Scientist: The target is a tautomerase family protein from Alphaproteobacteria.

Target sequence: MVYRTFHGRDTGVLSGFTGIYRIEVLSHSQDRRMPFNKLHVPQDLPASMCHAINDLLHECLVETCGVNPDDFFCIVSRYPADDMIFHPTFLGDRDPAATIVIEIALLAGRSDEQKEALFVDMRNRLAGIGFEPANSIMFLIENNPIDWSFSPAGSVKSVLGRSNG

Starting antibody Fv, numbered sequentially along each chain: VH: QVQLQQSGAELVRAGSSVKMSCKASGYTFTSYDINWVKQRPGQGLEWIGYINPYKGETSYNEKFKGKTTLTVDRSSSTAYMQLRSLTSEDAAVYFCARDRNFQTPYGLIKLGSWGQGTTLTVSS VL: DIQMTQTTSSLSASLGDRVTISCRASQDITFFLNWYQQKPDGTVKLLIYYILILASGVPSRFSGSGSGTDYSLTISNLEHEDIATYFCQQDYQLPVTFGGGTKLEIK

Here is the predicted structure of the unmutated complex.
């Protein structure tokens, strides 16, 4: 199912300009909200590195996948090396004991091109702060507004349906 | 787009106090810290401190503790800085600036959006 | 407090030149190094963060490098709009501190 993000205008963000690639980068559809990220890391990864990785991941999602900059949900989980068991050479060459896993839950609707850009851009950013990009595994878990609940008010589908119809 | 509109220039007598404002727009005010930075003529930039608009928590550069008080008014999306017991050393341009990242409790400060500055002149 | 030092206070170069501005920290600050540009009218913007990542809207002729205590900002193919003062800043620990600035003039 392809979601129609708003093309065109908006919402109190911009002039009446409706160019396909501009407006809406500028107005951002509310349907592109709510990434929830989990960063799975070796126990000894410095906290400063975790914070930088979280920061860069959020930016990457904003720039490649149109995530609203204000939507930040992330948890970090730390593991002893013996609990991080990864194939060292499947589709790459990694040090299992130094590998991080980046798990991203977000609403469906991104294109293959956006997802490829996310993975490439994130690895470039990891290299930029001195983290070996080969020591990263990333995957997406896509779902729908009915699959999220942030409060007793109900699912995201219910809450947004009441305000938008 | 993020905008920080600062109050106008101030001319204030030595020994008194001044309170300047920084009105934010274009983003969720409570999601990002507001920092304040001092620039004296011919000198570099000095970080004064920040305030978290959601919790009201502050962090000050030790040099400015006792001199400054940072507050916010969430209803008007406005941050304030009060300077007291003014001396000629306080004459400077003062900037408010928003942190790029709203969730960092770790002291990461990357000032992504800046106000235009408020010039403070202190008369004897 | 971590002292940030920009030993060159002013610099002149010609349009189209490649210019490098240096910054030194009094201790290892790893990748917590940012650069700001202050235009002659006093306006300030974030230029580079995490040593080398360009802020939104910053032209690709700007680049950053360095590690440990020694950092650089490089401007290739200098343009008239690059007349400004450039500040490095560490956010490794509080209080965050800035270099003294390097004023760039174009002949």
């Amino acid at each position: 199912m392809v979601y129609r993000t708003f093309h065109g205008r908006d919402t109190g963000v911009l002039s009446g300009f409706t160019g396909i690639y501009r407006i809406e980068v500028l107005s951002h559809s509310q349907d592109r909200r709510m990434p929830f990220n989990k960063l799975h890391v070796p126990q000894d990864l410095p906290a400063s590195m975790c914070h930088a990785i979280n920061d860069l991941l959020h930016e990457c999602l904003v720039e490649t996948c149109g995530v609203n900059p204000d939507d930040f949900f992330c948890i970090v989980s730390r593991y002893p090396a013996d609990d991080m068991i990864f194939h060292p050479t499947f589709l790459g060459d990694r040090d299992p004991a130094a590998t991080i896993v980046i798990e991203i839950a977000l609403l469906a609707g991104r294109s293959d091109e956006q997802k490829e850009a996310l993975f490439v851009d994130m690895r470039n950013r990891l290299a930029g702060i001195g983290f070996e990009p080969a020591n990263s595994i990333m995957f997406l878990i896509e779902n729908n507004p009915i699959d999220w609940s942030f409060s007793p008010a109900g699912s995201v589908k219910s809450v947004l349906g009441r305000s938008n119809g | 787009q993020v905008q920080l509109q600062q109050s106008g220039a101030e001319l204030v007598r030595a020994g008194s106090s001044v309170k300047m404002s920084c009105k934010a727009s274009g983003y969720t005010f409570t999601s990002y810290d507001i920092n304040w930075v001092k620039q004296r003529p011919g000198q570099g930039l000095e970080w004064i401190g920040y305030i978290n608009p959601y919790k009201g928590e502050t962090s000050y550069n030790e040099k400015f503790k006792g001199k400054t008080t940072l507050t916010v008014d969430r209803s008007s999306s406005t941050a304030y800085m009060q300077l007291r017991s003014l001396t000629s050393e306080d004459a400077a341009v003062y900037f408010c600036a928003r942190d790029r990242n709203f969730q960092t409790p770790y002291g990461l400060i990357k000032l992504g959006s800046w106000g235009q500055g408020t010039t403070l002149t202190v008369s004897s | 407090d971590i002292q940030m030092t920009q030993t060159t206070s002013s610099l002149s170069a010609s349009l189209g030149d490649r210019v490098t501005i240096s910054c030194r920290a009094s201790q290892d600050i790893t990748f917590f190094l940012n650069w700001y540009q202050q235009k002659p009218d006093g306006t300030v913007k974030l230029l580079i963060y995490y040593i080398l990542i360009l802020a939104s809207g910053v032209p690709s002729r700007f680049s950053g490098s360095g590690s440990g205590t020694d950092y650089s900002l490089t401007i290739s193919n200098l343009e008239h709009e690059d007349i400004a003062t450039y500040f490095c800043q560490q956010d490794y620990q509080l209080p965050v501190t800035f270099g003294g600035g390097t004023k760039l003039e174009i002949k």

All structures and outcomes here are computed predictions, untested by experiment.

What does heavy-chain F102->L + light-chain F32->H do?

Colleague: It is predicted to weaken binding. Heavy-chain F102 rests against target D70 and F72, and light-chain F32 against target S48. The variant cannot be placed reliably, so its contacts are unknown, and the starting design remains the running best.

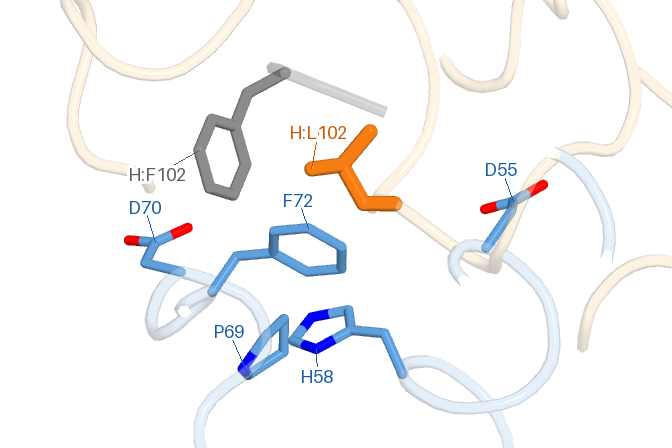
Heavy-chain F102->L overlaid on the earlier pose near target D70 and F72, with the old side chain gray, the new one orange and target residues blue. Only one of the repeated predictions is pictured each time, with dashes for its possible hydrogen bonds; the text follows the consensus of the predictions, so the two can differ.

Scientist: And heavy-chain S31->L + light-chain F31->V, both in CDR1 loops?

Colleague: The pair is predicted to strengthen binding greatly and becomes the running best. Heavy-chain L31 reaches target D70, where serine had no steady contact. Light-chain V31 keeps target M49 and I129 but gives up S48 and A52. The antibody shifts, bringing heavy-chain L108 against target H51 and light-chain F32 against target A52. Less bulk may let it settle better, though the edits cannot be credited separately.

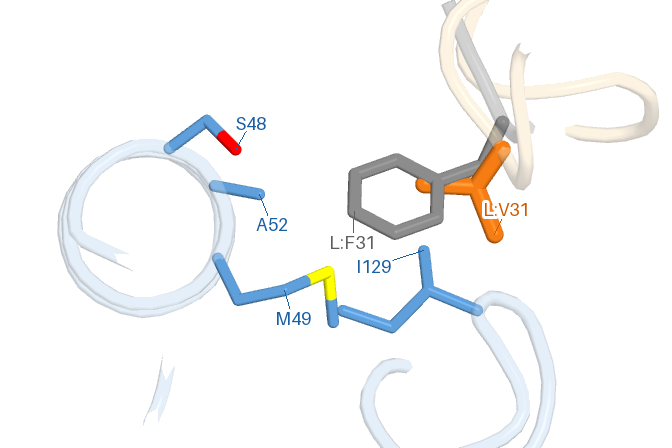
Light-chain F31->V beside target S48, M49, A52 and I129.

Scientist: What about light-chain L52->R in CDR-L2?

Colleague: It is predicted to be beneficial and is carried forward. The pose moves, but arginine lies against target G128 just as leucine did, so the contacts don't explain the gain.

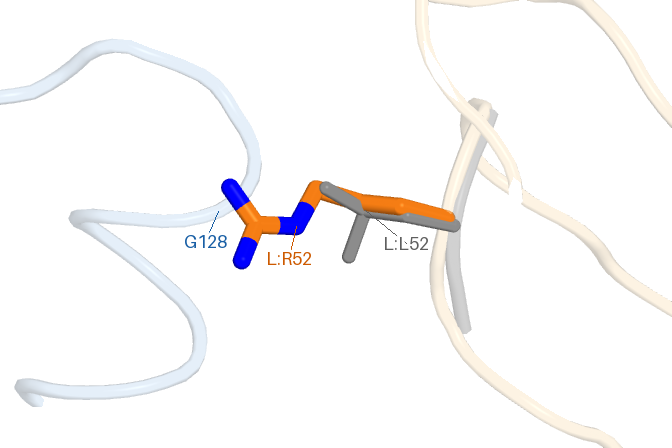
Light-chain L52->R beside target G128.

Scientist: Does heavy-chain F102->R in CDR-H3 matter?

Colleague: It is predicted to be neutral, so the running best stands. The ring's contact with target F72 disappears and arginine finds no steady partner, which suggests that contact is dispensable here.

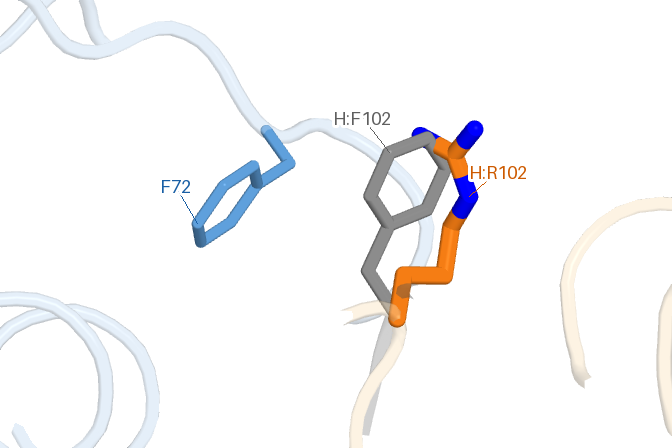
Heavy-chain F102->R near target F72.

Scientist: How does heavy-chain Y106->F + light-chain I53->V fare?

Colleague: It is predicted to be deleterious and is dropped. The heavy-chain ring still meets target H51, and light-chain valine grazes target L56 as isoleucine did. The shifted pose loses the hydrogen bond from heavy-chain T28 to target D70, which may account for the cost.

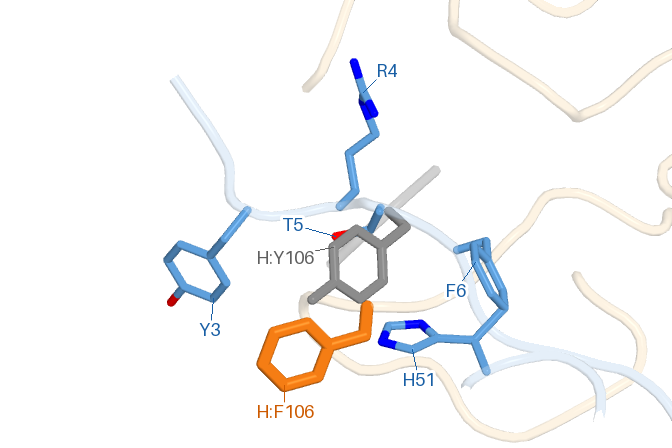
Heavy-chain Y106->F near target H51, with the old binder overlaid on the new pose.

Scientist: And heavy-chain R100->F + light-chain I53->A?

Colleague: This is predicted to weaken binding severely, so it is not kept. No reliable pose emerges. Heavy-chain R100, in CDR-H3, forms a salt bridge with target E59 that phenylalanine cannot make. That seems a likelier cause than trimming light-chain I53, which only brushes target L56.

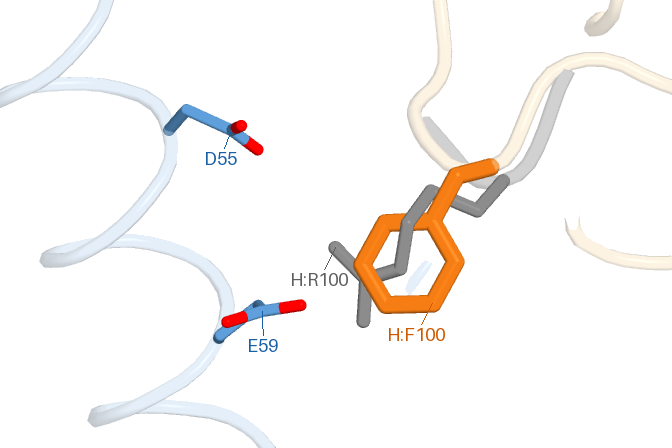
Heavy-chain R100->F overlaid on the earlier pose near target D55 and E59.

Scientist: What happens with heavy-chain L31->R + R100->E?

Colleague: The pair is predicted to be strongly deleterious and is discarded. Its placement is uncertain too. It replaces the leucine touching target D70 and reverses the charge facing target E59, plausibly turning attraction into repulsion.

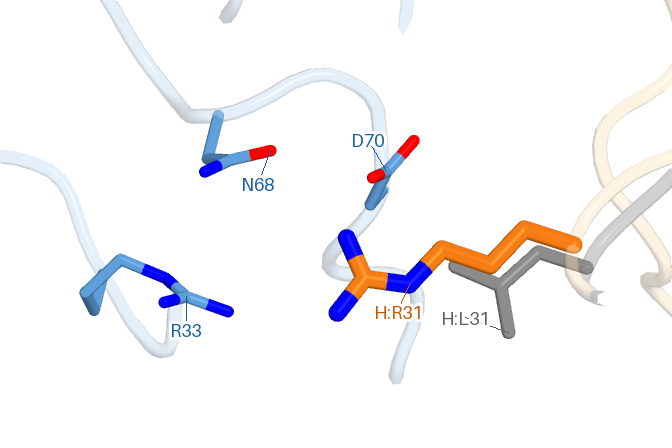
Heavy-chain L31->R overlaid on the earlier pose near target R33, N68 and D70.

Scientist: What about heavy-chain Y32->G + T104->H?

Colleague: Predicted binding is about unchanged, and so is the running best. Glycine loses the tyrosine's hydrogen bond to target D70, while position 104 has no steady contact either way. The new pose may compensate: heavy-chain R98 and K110 form salt bridges with target D70 and D55, respectively, and the heavy-chain T28 backbone hydrogen-bonds to target D70.

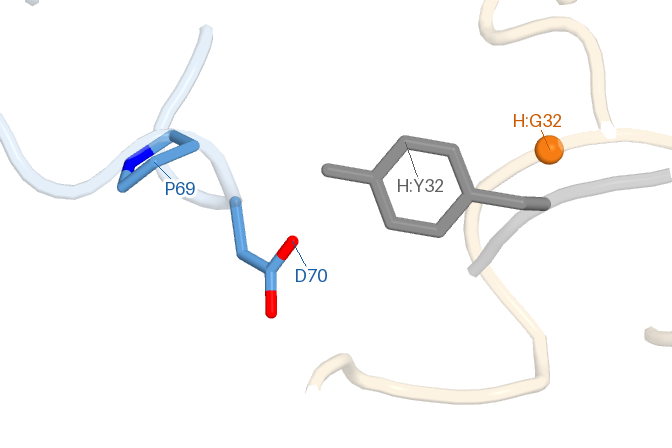
Heavy-chain Y32->G near target P69 and D70.

Scientist: And light-chain I53->Q + Q93->G?

Colleague: This variant is predicted to strengthen binding and becomes the running best. Where isoleucine skimmed target L56, glutamine lies against L56 and R125 and hydrogen-bonds to the R125 backbone. Light-chain Y49 also switches its hydrogen bond from target E59 to R125. Position 93 has no steady contact before or after, so the longer, polar side chain at 53 is the likelier contributor, though it is not isolated.

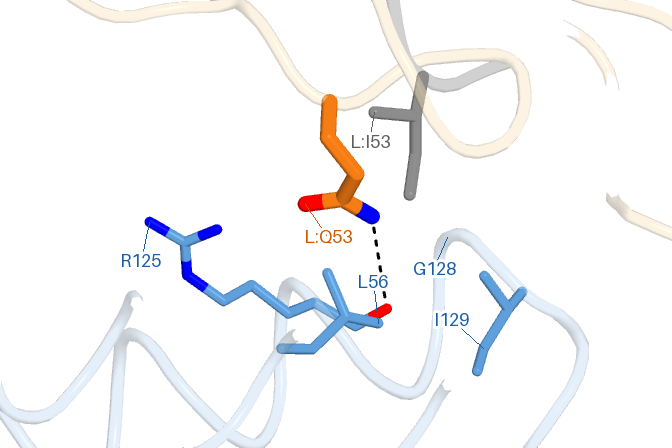
Light-chain I53->Q among target L56, R125, G128 and I129.

Scientist: What does heavy-chain F102->N + light-chain F32->L do?

Colleague: It is predicted to weaken binding and is set aside. Asparagine loses the ring's contacts with target D70 and F72, and leucine only grazes target S48, where phenylalanine sat snugly. Nearby CDR-H3 residues gain contacts, but heavy-chain R100 loses its salt bridge to target E59, which may outweigh them.

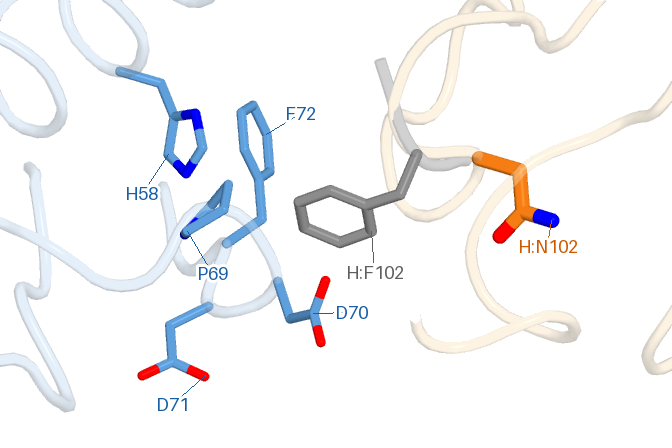
Heavy-chain F102->N near target D70 and F72.

Scientist: How about heavy-chain R100->L + light-chain R52->D?

Colleague: A large loss of binding is predicted, so neither edit stays. The complex cannot be modelled with confidence. In the running best, heavy-chain R100 pairs with target D55 and E59, and light-chain R52 hydrogen-bonds to the backbone of target G128. Neither replacement side chain can do the same job.

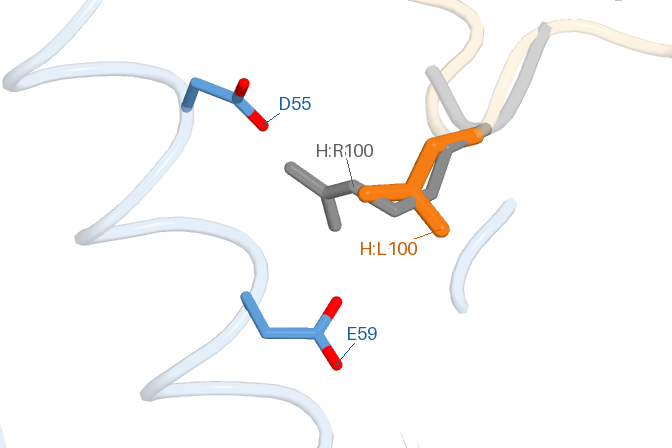
Heavy-chain R100->L overlaid on the earlier pose near target D55 and E59.

Scientist: And light-chain A55->V?

Colleague: It is predicted to be neutral and is not adopted. Neither residue touches the target steadily. The shifted pose loses the salt bridge from heavy-chain R100 to target D55, apparently at little cost.

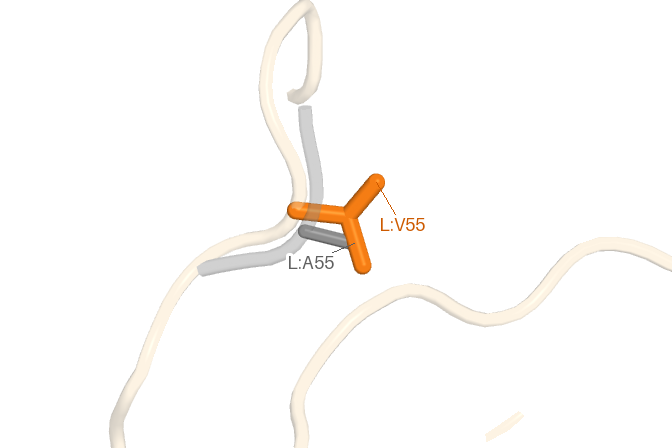
Light-chain A55->V with the old binder overlaid on the new pose and no target residue close enough to draw.

Scientist: What comes of heavy-chain F102->Y + light-chain R52->F?

Colleague: The combination is predicted to be deleterious, and the running best holds. Tyrosine keeps target F72 but loses D70. Light-chain F52 touches target R125 and G128, and its backbone hydrogen-bonds to target S15. However, the hydrogen bonds from light-chain positions 52 and 53 to the target's G128 and R125 backbone vanish, suggesting that polar side chains suit this spot.

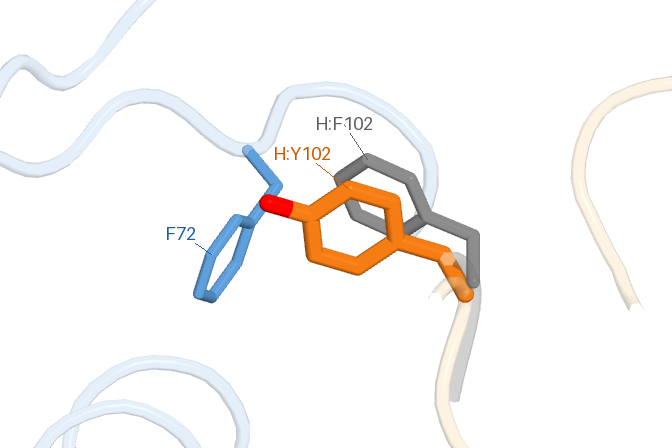
Heavy-chain F102->Y near target F72, with the old binder overlaid on the new pose.

Scientist: And heavy-chain R100->K + N101->F?

Colleague: Together they are predicted to be beneficial, giving a new running best. Lysine keeps the salt bridge to target E59, though not to D55. Phenylalanine lies against target D55 in place of asparagine's hydrogen bond, and heavy-chain Y32 gains contact with target F72. Keeping the charge while adding contact surface may explain the gain.

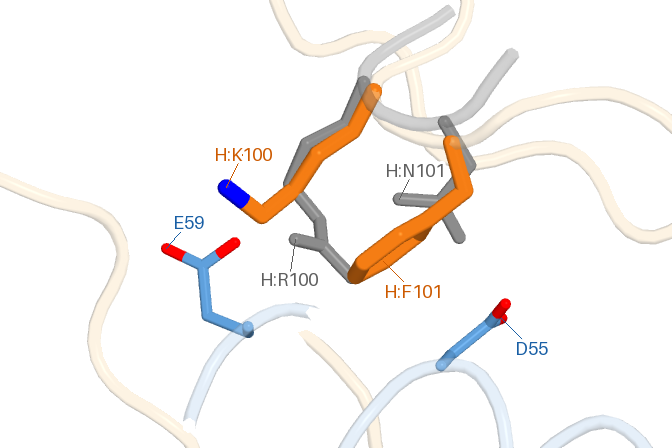
Heavy-chain N101->F + R100->K beside target D55 and E59.

Scientist: What about heavy-chain F101->D + F102->I?

Colleague: That is predicted to weaken binding sharply and is rejected. Aspartate replaces the ring with a negative charge close to target D55 and E59, probably repelling both. Isoleucine keeps target F72 and adds D70, but heavy-chain Y32 loses target P69 and F72, and heavy-chain Y106 loses target A47.

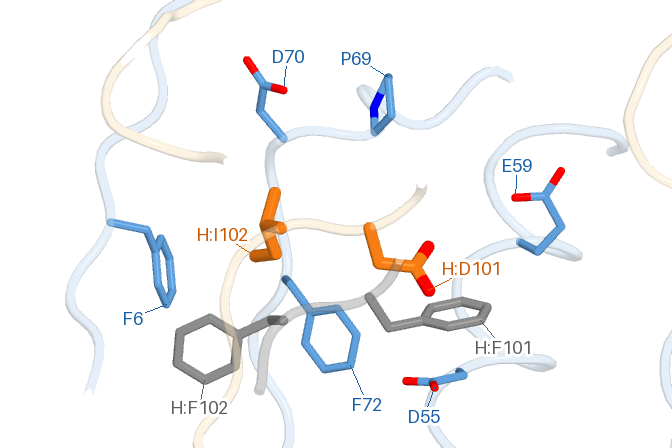
Heavy-chain F101->D + F102->I near target D55, E59, D70 and F72.

Scientist: And heavy-chain F101->M + F102->Q?

Colleague: This variant is predicted to be deleterious and is not kept. Methionine still touches target D55, while glutamine trades contact with target F72 for a hydrogen bond to the D70 backbone. Heavy-chain Y32 again loses target P69 and F72, so the two rings may help hold it in position.

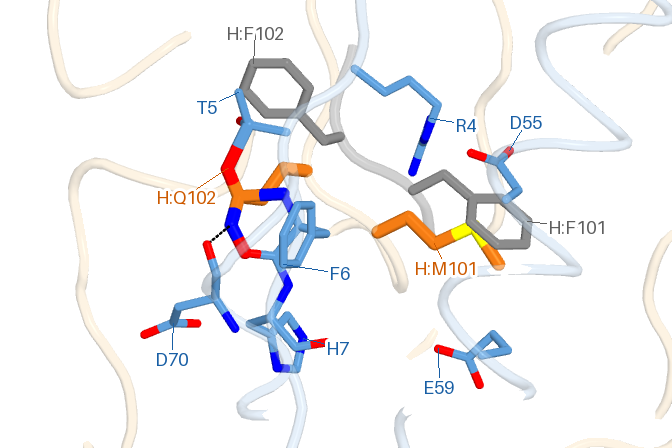
Heavy-chain F101->M + F102->Q near target D55, E59 and D70.

Scientist: How does heavy-chain L31->F + L108->V do?

Colleague: It is predicted to weaken binding, leaving the running best in place. Phenylalanine keeps target D70 and adds R9. Position 108, which brushed target S48 and H51, now makes a backbone hydrogen bond to target R4. These contacts don't account for the loss.

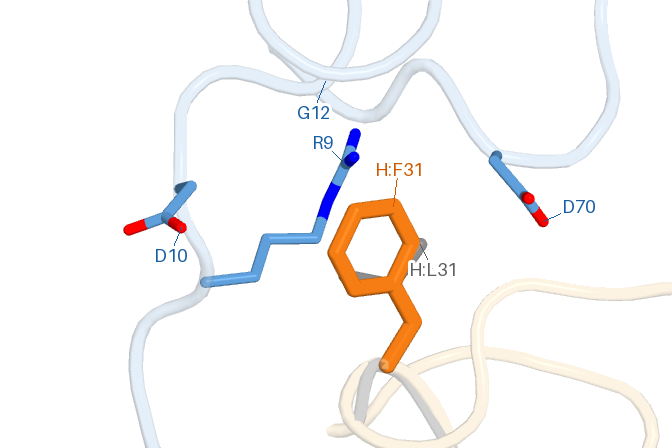
Heavy-chain L31->F near target R9 and D70, with the old binder overlaid on the new pose.

Scientist: Which design is best overall?

Colleague: The one with heavy-chain S31->L + R100->K + N101->F and light-chain F31->V + L52->R + I53->Q + Q93->G. It is predicted to bind far more strongly than the start, with a confidently modelled interface.

Final sequence: VH: QVQLQQSGAELVRAGSSVKMSCKASGYTFTLYDINWVKQRPGQGLEWIGYINPYKGETSYNEKFKGKTTLTVDRSSSTAYMQLRSLTSEDAAVYFCARDKFFQTPYGLIKLGSWGQGTTLTVSS VL: DIQMTQTTSSLSASLGDRVTISCRASQDITVFLNWYQQKPDGTVKLLIYYIRQLASGVPSRFSGSGSGTDYSLTISNLEHEDIATYFCQQDYGLPVTFGGGTKLEIK

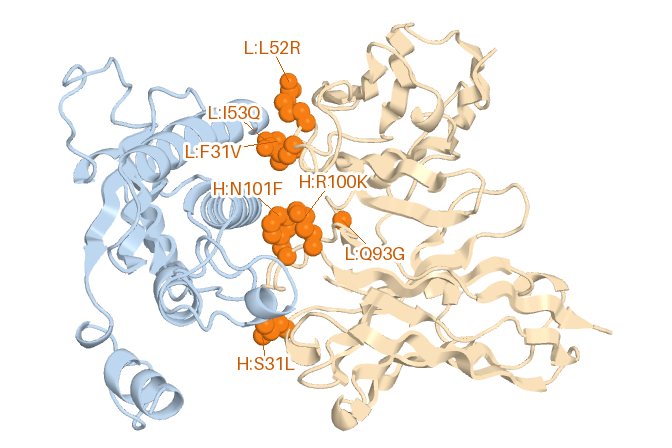
The final complex, with the target pale blue, the binder pale orange and side chains that differ from the start as orange spheres.

Scientist: So what does this target want from a binder?

Colleague: The predictions favor a positive charge at heavy-chain 100 facing target E59, with an aromatic residue at 101 against target D55. Heavy-chain T28, L31 and Y32 gather around target D70, and Y106 covers target A47 and H51. Heavy-chain F102 meets target F72, although arginine is tolerated there.

On the light chain, they favor a compact hydrophobic residue at 31 against target M49 and I129, and long, polar side chains at 52 and 53 that hydrogen-bond to target G128 and R125. Light-chain F32 rests on target S48, while Y50, never varied, spans target A52, D55, L56 and I129.

Above all, they argue against removing the positive charge at heavy-chain 100 or placing an acidic residue near target D55 and E59. Most of these preferences come from paired edits, so each residue's share remains an inference.